# Editing a minibinder against a Caenorhabditis nigoni MATH domain protein

The target is a MATH domain-containing protein from the nematode Caenorhabditis nigoni, and the sequence used may be only one domain of it. Its binding site is a surface of beta strands and neighbouring loops, where aromatic side chains lie among serines and lysines.

Target sequence: MPNNKSGRAVREEDHKTETLGTLKIMVSAGTEVINKSHKRKFDEITEKLRVIEESAAKILKTNEDEKNNRKELKSEKRFMLKHVFKNVAAFKIGESYFSEIEVYSNIKWYAVLKLNDDRHLDLYIYCNPIAPIGNEFEVKVKAKYSMMGNGNIITKTLKHCFATSEGVSITNFLEWEKIRHYLDDHNLTVEVEVEILKMTGFGKKMSLLFNESQKEFSDLTLVMQNTKFYVLKMVSH

Starting binder, 81 residues: GISLQELFRIAKRKLGDDELAHLIVLAYVRFLSLVGGYTPEPPSREEKELFIAFLREERRKNPRYRSIEFEKMEEIVREVR

Backbone model:
Amino acid sequence: MPNNKSGRAVREEDHKTETLGTLKIMVSAGTEVINKSHKRKFDEITEKLRVIEESAAKILKTNEDEKNNRKELKSEKRFMLKHVFKNVAAFKIGESYFSEIEVYSNIKWYAVLKLNDDRHLDLYIYCNPIAPIGNEFEVKVKAKYSMMGNGNIITKTLKHCFATSEGVSITNFLEWEKIRHYLDDHNLTVEVEVEILKMTGFGKKMSLLFNESQKEFSDLTLVMQNTKFYVLKMVSH
Amino acid sequence: GISLQELFRIAKRKLGDDELAHLIVLAYVRFLSLVGGYTPEPPSREEKELFIAFLREERRKNPRYRSIEFEKMEEIVREVR
Repeated sequence: MPNNKSGRAVREEDHKTETLGTLKIMVSAGTEVINKSHKRKFDEITEKLRVIEESAAKILKTNEDEKNNRKELKSEKRFMLKHVFKNVAAFKIGESYFSEIEVYSNIKWYAVLKLNDDRHLDLYIYCNPIAPIGNEFEVKVKAKYSMMGNGNIITKTLKHCFATSEGVSITNFLEWEKIRHYLDDHNLTVEVEVEILKMTGFGKKMSLLFNESQKEFSDLTLVMQNTKFYVLKMVSH
Repeated sequence: GISLQELFRIAKRKLGDDELAHLIVLAYVRFLSLVGGYTPEPPSREEKELFIAFLREERRKNPRYRSIEFEKMEEIVREVR
């Protein structure tokens, strides 16, 4: 098959198209030089942007990891569960009302408010460890439960040792007849400040990695790496 | 994801017992660790079927769950919106 298909048309049309073709070639060459210069600039800019984006992603990930380590180290042993229960006047005897789930010290926590048969509010916290480090764990806590609103606050404290996923309450925390003194717009604000006094069953590898004589930043780095590995292992398995 | 309050309400109605209903909620909270956490959208049919499969395994390996008939667990989860 011949590859020179334009030979015949090139002769006559090419003398006119040669003049137009020469002008087009000159314009195209000039445009090509400008386009090549702009293309090179765009490629350089694009590459610099890619490098900047990669560097920014590394910095953001590093800063996020460091921030999470510092927050985790300080807030993981002492933290606050806070929730606003809405429309409390409509609560029914025997029913339970739930907060959001929050994570501290590799444990999922949530609060539950129950209007009990004795016409009192019971306030619970539930402890649900994320990691099944076998079937045995202990989480000893000191918890300060508070209900507040309308300028009033009532606070009660307990200590408890969780050995299974469960909840613990201060029974008869607040009499139902007194609830109106603690409502803002029919809502009850609840806070539970939790201090973890002791954790076992999470812990011998983490205790060894943290070594009580270790200093702040190297310990934080190990916690972050351990936490990251620990979470990935649980999700993957 | 499944609302904890709705799950508890349905479980309590079907099981007649607060502690058993809380066991179902606690299982869901563990299940969330496996599927990457809670999302605000209503639970998909796939999420509900995965949770049912998770409950079957929990019942097999955790004696606390053996007092709840698996068919009741299925009914509870399938009723959730």

The binder starts with its first two helices against target residues including Phe98, Ile101, Tyr110 and Tyr126, while its Arg64 reaches the loop holding target Thr164 and Ser165. All structures and effects on binding described here come from computation, with no experimental measurement behind them.

Each step edits the working design, the best binder so far, and is compared with it. Edited residues always belong to the binder, and residues numbered above 81 belong to the target.

## Glutamate in place of Leu26, valine in place of Leu34, proline in place of Glu69

By the model, this variant is about as likely to bind as the start, which remains the working design. In helix 2, Glu26 keeps the leucine's packing against target Tyr126 and Ser165 and its backbone hydrogen bond to Asn128, but stops packing against Tyr110 and Asn128. Positions 34 and 69 contribute little before or after. The binder shifts, gaining some contacts and losing others, which may even out.

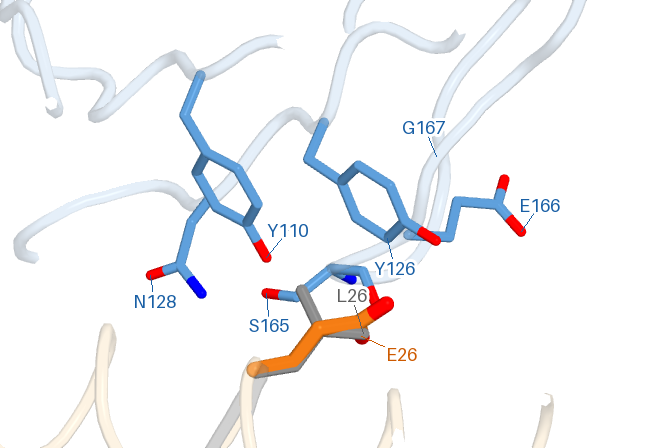
Glutamate in place of Leu26 near target Tyr126 and Ser165, with the old binder overlaid on the new pose; close-ups show old side chains in gray, new ones in orange and target residues in blue. Throughout, dashed lines are the polar contacts of just the one model drawn; the text goes by what most predictions agree on, which may be fewer bonds.

## Valine in place of Leu4, leucine in place of Arg64

The pair makes the binder far less likely to bind in the model and is dropped. No reliable pose emerges, so only the old contacts offer clues. Leu4, in helix 1, rests on target Phe98 and Ile101, which a shorter valine may struggle to reach. Arg64 hydrogen-bonds to Thr164 and the Ser165 backbone, something a leucine side chain cannot do.

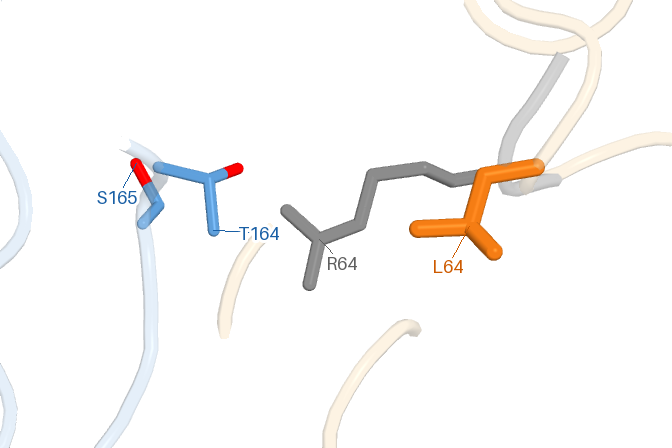
Leucine in place of Arg64, overlaid on the earlier pose beside target Thr164 and Ser165.

## Threonine in place of Ser33, valine in place of Leu34

The model rates this variant more likely to bind, and it becomes the working design. Thr33, in helix 2, keeps the serine's hydrogen bond to target Lys108 and adds packing against Ile130, plausibly helped by its extra methyl group. Val34 only grazes the target, as the leucine did. The pose also moves, so the gain cannot be assigned to either edit alone.

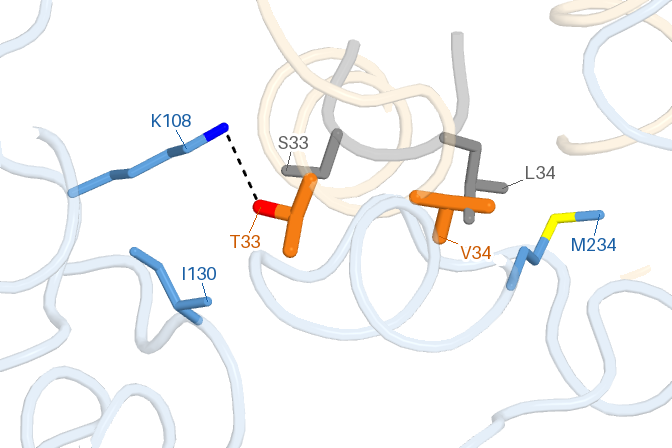
Threonine in place of Ser33 and valine in place of Leu34, with target Lys108 and Ile130.

## Serine in place of Gln5, glutamate in place of Asp18 and His22, lysine in place of Leu26

With these edits, the binder is predicted to be far less likely to bind, and none is kept. The model cannot place it with confidence. Gln5 had packed against target Tyr97 and Phe98, and Asp18 had formed a salt bridge with Lys114. His22 had nestled among Phe98, Val112 and Tyr126, with Leu26 also on Tyr126. Bringing two charges onto this largely nonpolar patch may be costly.

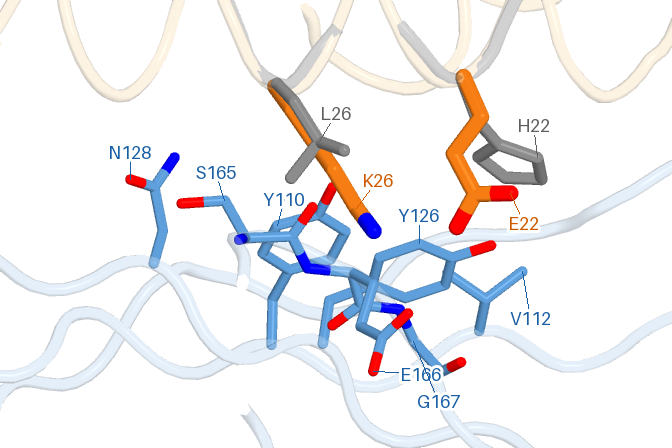
Glutamate in place of His22 and lysine in place of Leu26, overlaid on the earlier pose near target Val112 and Tyr126.

## Tryptophan in place of Gln5, serine in place of Gly36

This variant is far less likely to bind, by the model, and is set aside. Its pose is uncertain. Gln5 lies against target Tyr97 and Phe98, where a bulky indole might not fit. Gly36 has no lasting target contact, though replacing a loop glycine can restrict the backbone.

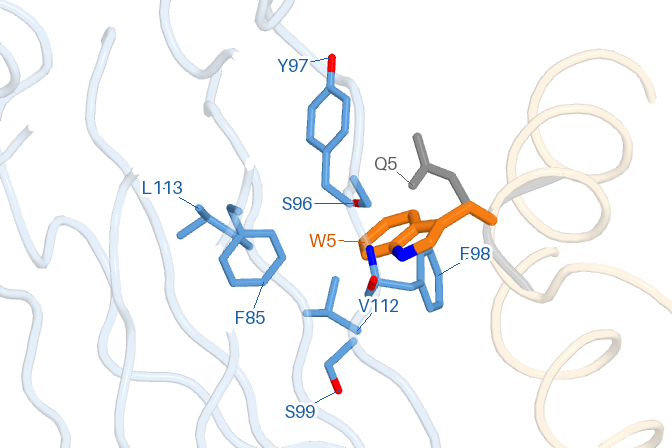
Tryptophan in place of Gln5, overlaid on the earlier pose near target Tyr97 and Phe98.

## Phenylalanine in place of Leu26, leucine in place of Val29

The model finds the binder less likely to bind, so the working design stands. Phe26 reaches target Glu166 but loses contact with Asn128, including the backbone hydrogen bond. Leu29 picks up Tyr110 and trades packing on Lys108 for a backbone hydrogen bond. The larger side chains may displace helix 2: His22 leaves target Val112, Thr33 leaves Ile130, and binder Lys12 approaches the like-charged Lys114.

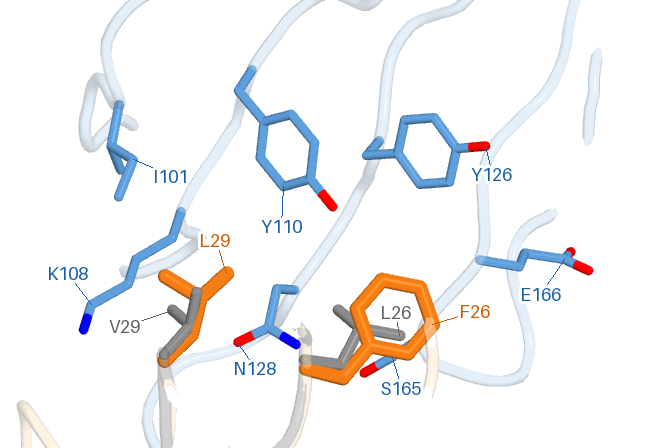
Phenylalanine in place of Leu26 and leucine in place of Val29 near target Tyr126 and Asn128, with the old binder overlaid on the new pose.

## Arginine in place of Leu4, proline in place of Asp18, glutamate in place of His22, aspartate in place of Thr33

Together these leave the binder far less likely to bind, by the model, and they are discarded. Arg4 gains a hydrogen bond to the target Ser99 backbone but loses Tyr110, and Asp33 forms a salt bridge with Lys108. However, Pro18 gives up the Lys114 salt bridge, and Glu22 bonds to Ser96 while abandoning Phe98, Val112 and Tyr126. The new polar contacts apparently cannot repay those losses.

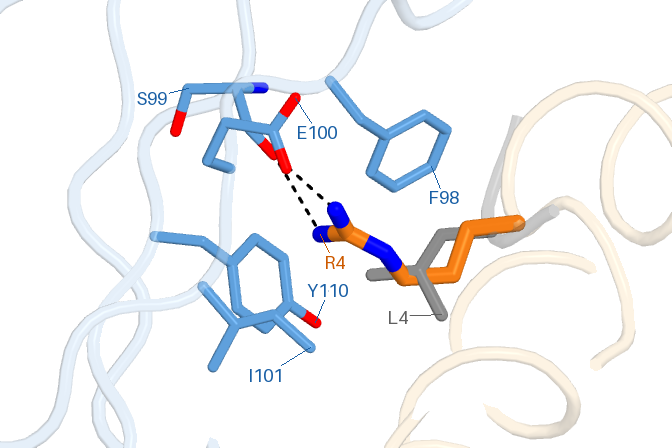
Arginine in place of Leu4, beside target Phe98, Ser99 and Ile101.

## Tyrosine in place of Phe8, tyrosine in place of Val34, arginine in place of Lys61

The edited binder is more likely to bind according to the model, and all three edits carry forward. Tyr8, in helix 1, retains the ring's packing on target Ser96 and Phe98 and adds a hydrogen bond to the Ser96 backbone. In the shifted pose, Gln5 bonds to the backbone of Ser96 and Phe98, and His22 bonds to Ser96. Tyr34 meets Thr227, while position 61 stays clear of the target. The polar network along the strand is a plausible cause, though no edit is tested alone.

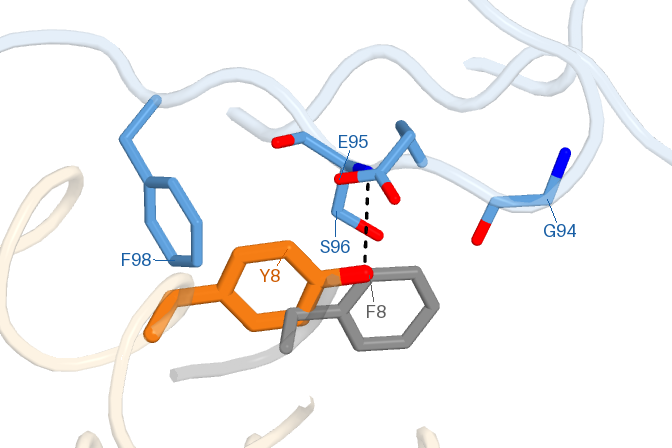
Tyrosine in place of Phe8, beside target Ser96 and Phe98.

## Serine in place of Thr33, valine in place of Tyr34

In the model, the binder is about as likely to bind as before, and the working design is retained. Ser33 matches the threonine's hydrogen bond to target Lys108 and its packing on Ile130. Val34 loses Thr227, while binder Asp18 gains a hydrogen bond to Ser96. Neither the methyl at 33 nor the ring at 34 seems essential here.

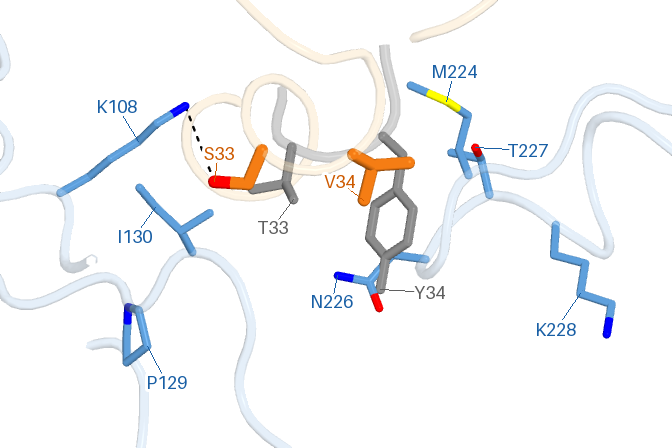
Serine in place of Thr33 and valine in place of Tyr34, with target Lys108, Ile130 and Thr227.

## Lysine in place of Tyr8, isoleucine in place of Phe31

The prediction is that this variant is far less likely to bind, and it goes no further. It finds no dependable pose. Lysine takes away the ring that lay on target Ser96 and Phe98, along with its hydroxyl. Phe31 has no stable target contact, so its replacement might act through the binder's own fold.

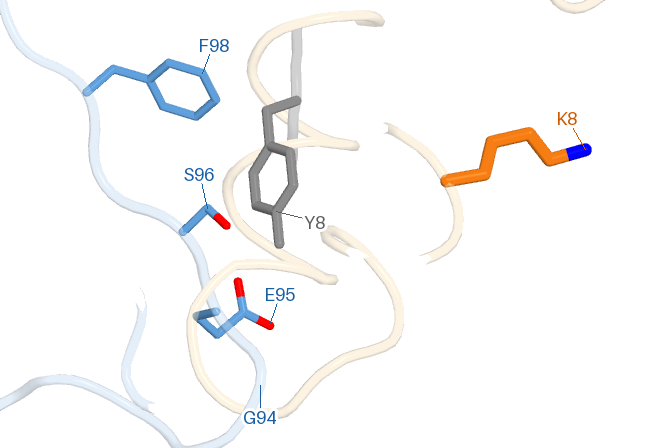
Lysine in place of Tyr8, overlaid on the earlier pose near target Ser96 and Phe98.

## Leucine in place of Val25, histidine in place of Leu26

By the model, these helix 2 edits make the binder far less likely to bind, and both are dropped. Leu25 still touches target Phe98. His26 holds on to Tyr126 and the backbone bond to Asn128 but loses Ser165, and binder Arg64 loses its hydrogen bond to Thr164. The grip on that loop may be loosened, though such modest changes hardly explain so large a fall.

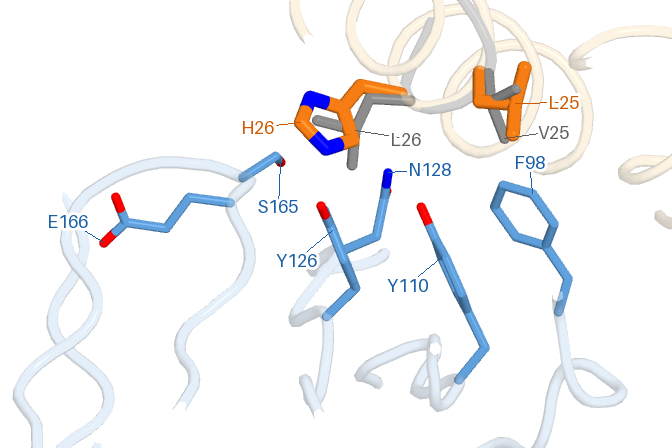
Leucine in place of Val25 and histidine in place of Leu26 near target Phe98 and Tyr126, with the old binder overlaid on the new pose.

## Alanine in place of Leu4, leucine in place of Arg30 and Arg61

The resulting binder is far less likely to bind in the model and is not adopted. Ala4 still touches target Phe98 but no longer reaches Ile101. Position 30 only brushes the target with either side chain, and 61 stays away from it. Lost hydrophobic packing at position 4 is the most visible explanation, although the new leucines could also matter.

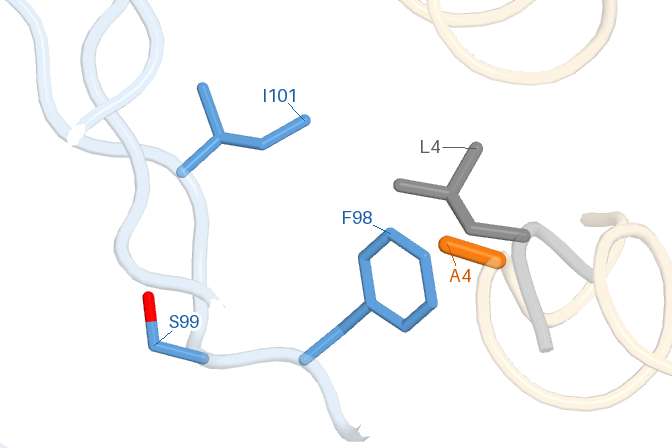
Alanine in place of Leu4, with target Phe98 and Ile101.

## Glutamate in place of Tyr8, proline in place of Glu46, glycine in place of Phe54

The model judges this combination far less likely to bind, leaving the working design unchanged. No trustworthy pose results. Glutamate removes the aromatic contact with target Phe98 and could bring a negative charge near Glu95. Positions 46 and 54 lie in helix 3, off the interface, but proline and glycine both tend to destabilize helices.

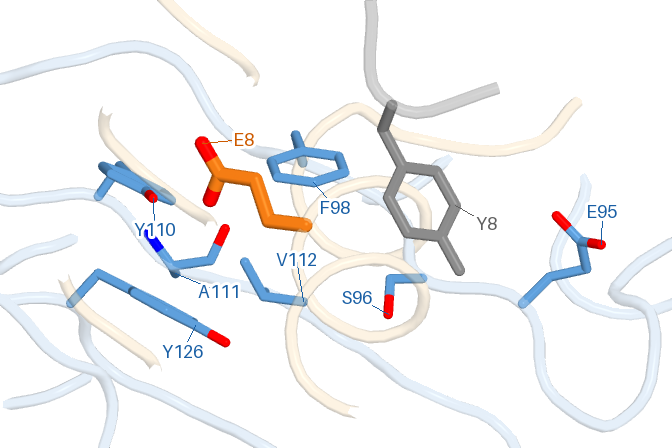
Glutamate in place of Tyr8, overlaid on the earlier pose near target Glu95, Ser96 and Phe98.

## Isoleucine in place of Val29, valine in place of Thr33

Binding is far less likely with this pair, by the model, so it is left behind. Ile29 keeps target Ile101, Tyr110 and Asn128 but loses Lys108. Val33 packs against Lys108 without the hydroxyl needed to bond to it. As the binder shifts, Leu26 leaves Ser165 and Arg64 loses its hydrogen bonds to Thr164 and Ser165. That wider disturbance may matter more than the local changes.

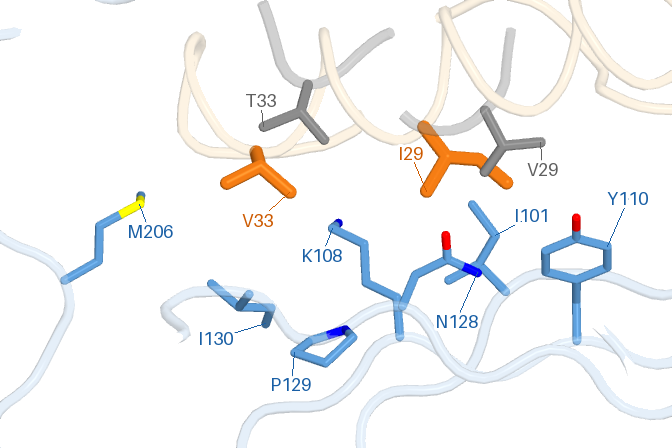
Isoleucine in place of Val29 and valine in place of Thr33, with target Ile101, Lys108 and Ile130.

## Glutamate in place of Leu4, phenylalanine in place of Gln5

This variant comes out of the model far less likely to bind and is discarded. Its placement is unresolved. Glutamate would set a charge against the hydrophobic target residues Phe98 and Ile101. Phenylalanine lacks the amide with which Gln5 bonds to the backbone of Ser96 and Phe98.

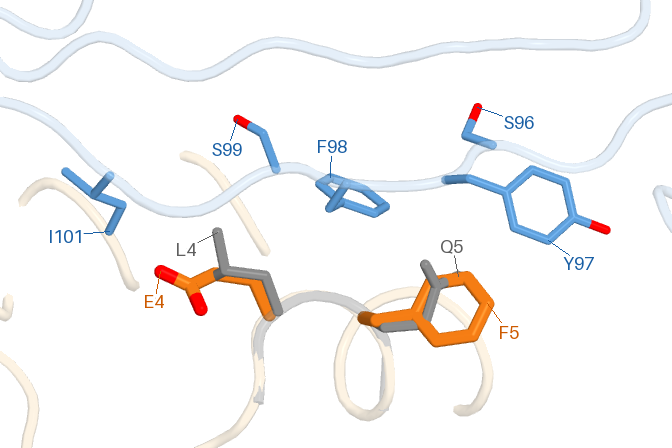
Glutamate in place of Leu4 and phenylalanine in place of Gln5, overlaid on the earlier pose near target Tyr97, Phe98 and Ile101.

## Proline in place of Lys12, leucine in place of Phe54

The binder becomes far less likely to bind, by the model, and neither edit is kept. There is no convincing pose to inspect. Lys12 had bonded to the target Gly94 backbone and formed a salt bridge with Glu95. Proline offers neither interaction and may distort helix 1. Phe54 lies off the interface, so any effect there is probably indirect.

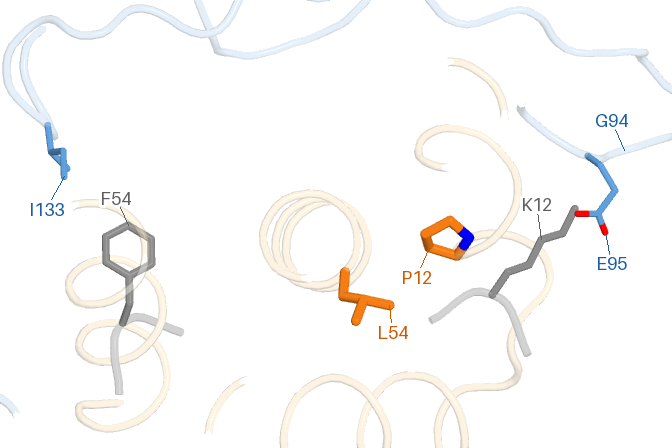
Proline in place of Lys12 and leucine in place of Phe54, overlaid on the earlier pose with target Gly94 and Glu95.

## Tyrosine in place of Leu20, alanine in place of Arg30, serine in place of Thr33, valine in place of Tyr34

These helix 2 edits make the binder more likely to bind, by the model, and the variant becomes the working design. The contacts do not explain why. Tyr20 makes no lasting target contact, Ala30 just brushes Asn128, and Val34 exchanges packing on Thr227 for a glancing touch on Leu209. Ser33 keeps Ile130 but loses the hydrogen bond to Lys108. Since the edits at 33 and 34 were neutral as a pair earlier, Tyr20 or Ala30 may be helping, perhaps by altering how the helix sits.

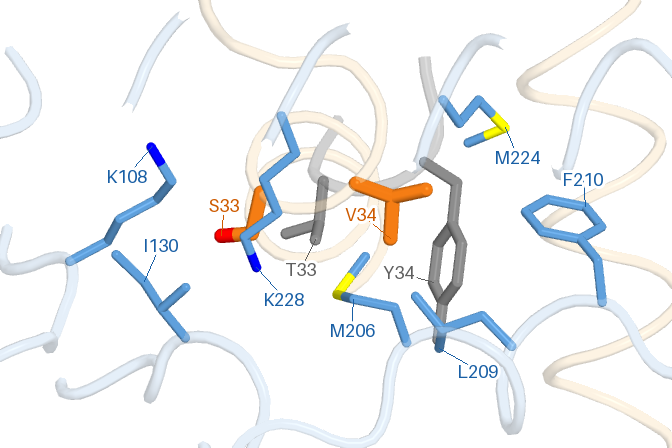
Serine in place of Thr33 and valine in place of Tyr34, with target Lys108, Ile130 and Leu209.

## Phenylalanine in place of Gln5, asparagine in place of Tyr8

The model makes this variant far less likely to bind, and the working design holds. It cannot be positioned reliably. Phe5 cannot reproduce the glutamine's hydrogen bonds to the backbone of target Ser96 and Phe98. Asn8 is probably too short to replace the tyrosine's packing and hydrogen bond on the same strand.

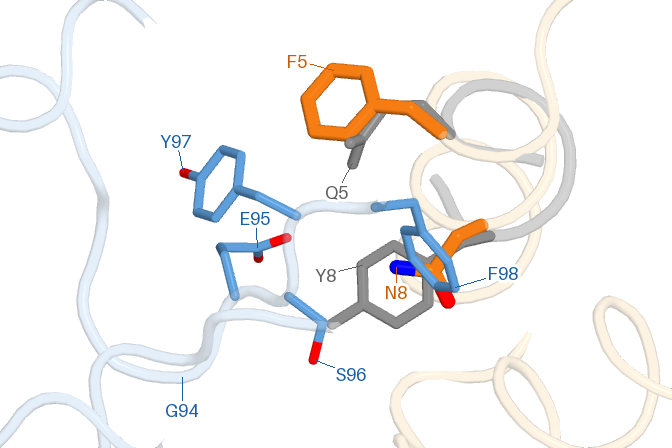
Phenylalanine in place of Gln5 and asparagine in place of Tyr8, overlaid on the earlier pose near target Ser96, Tyr97 and Phe98.

## The final design and what the target wants

The best design is the one from the step that introduces Tyr20 and Ala30. By the model, it is far more likely to bind than the start, and its interface is predicted with confidence. It carries Tyr8, Tyr20, Ala30, Val34 and Arg61, with position 33 back at serine.

Final sequence: GISLQELYRIAKRKLGDDEYAHLIVLAYVAFLSVVGGYTPEPPSREEKELFIAFLREERRRNPRYRSIEFEKMEEIVREVR

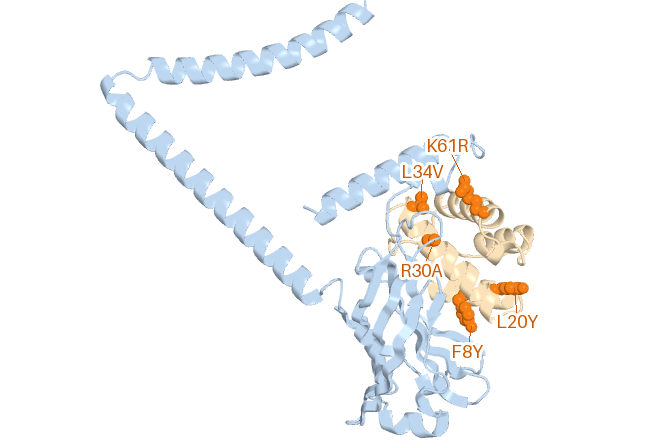
The final complex, with the target in pale blue, the binder in pale orange and side chains that differ from the start as orange spheres.

The predictions favor hydrophobic packing around target Phe98, combined with hydrogen bonds to the backbone of its strand. On binder helix 1, that means leucine at 4 to span Phe98 and Ile101, glutamine at 5 and tyrosine at 8 to bond along the strand, and lysine at 12 to reach Gly94.

On helix 2, they favor Asp18 opposite target Lys114, and His22, which both packs and hydrogen-bonds among Ser96, Phe98, Val112 and Tyr126. Compact valines suit 25 and 29. Leucine suits 26, although a variant with glutamate there holds level. Serine or threonine fits at 33 beside Ile130, and position 34 accepts different sizes. Binder Arg64 secures the Thr164 and Ser165 loop.

The predictions disfavor smaller or charged residues at 4, aromatics at 5, loss of the ring at 8, glutamate at 22, extra bulk at 25, 26 and 29, and proline or glycine introduced into helices. Because every step combines edits, these preferences are inferred from patterns across variants.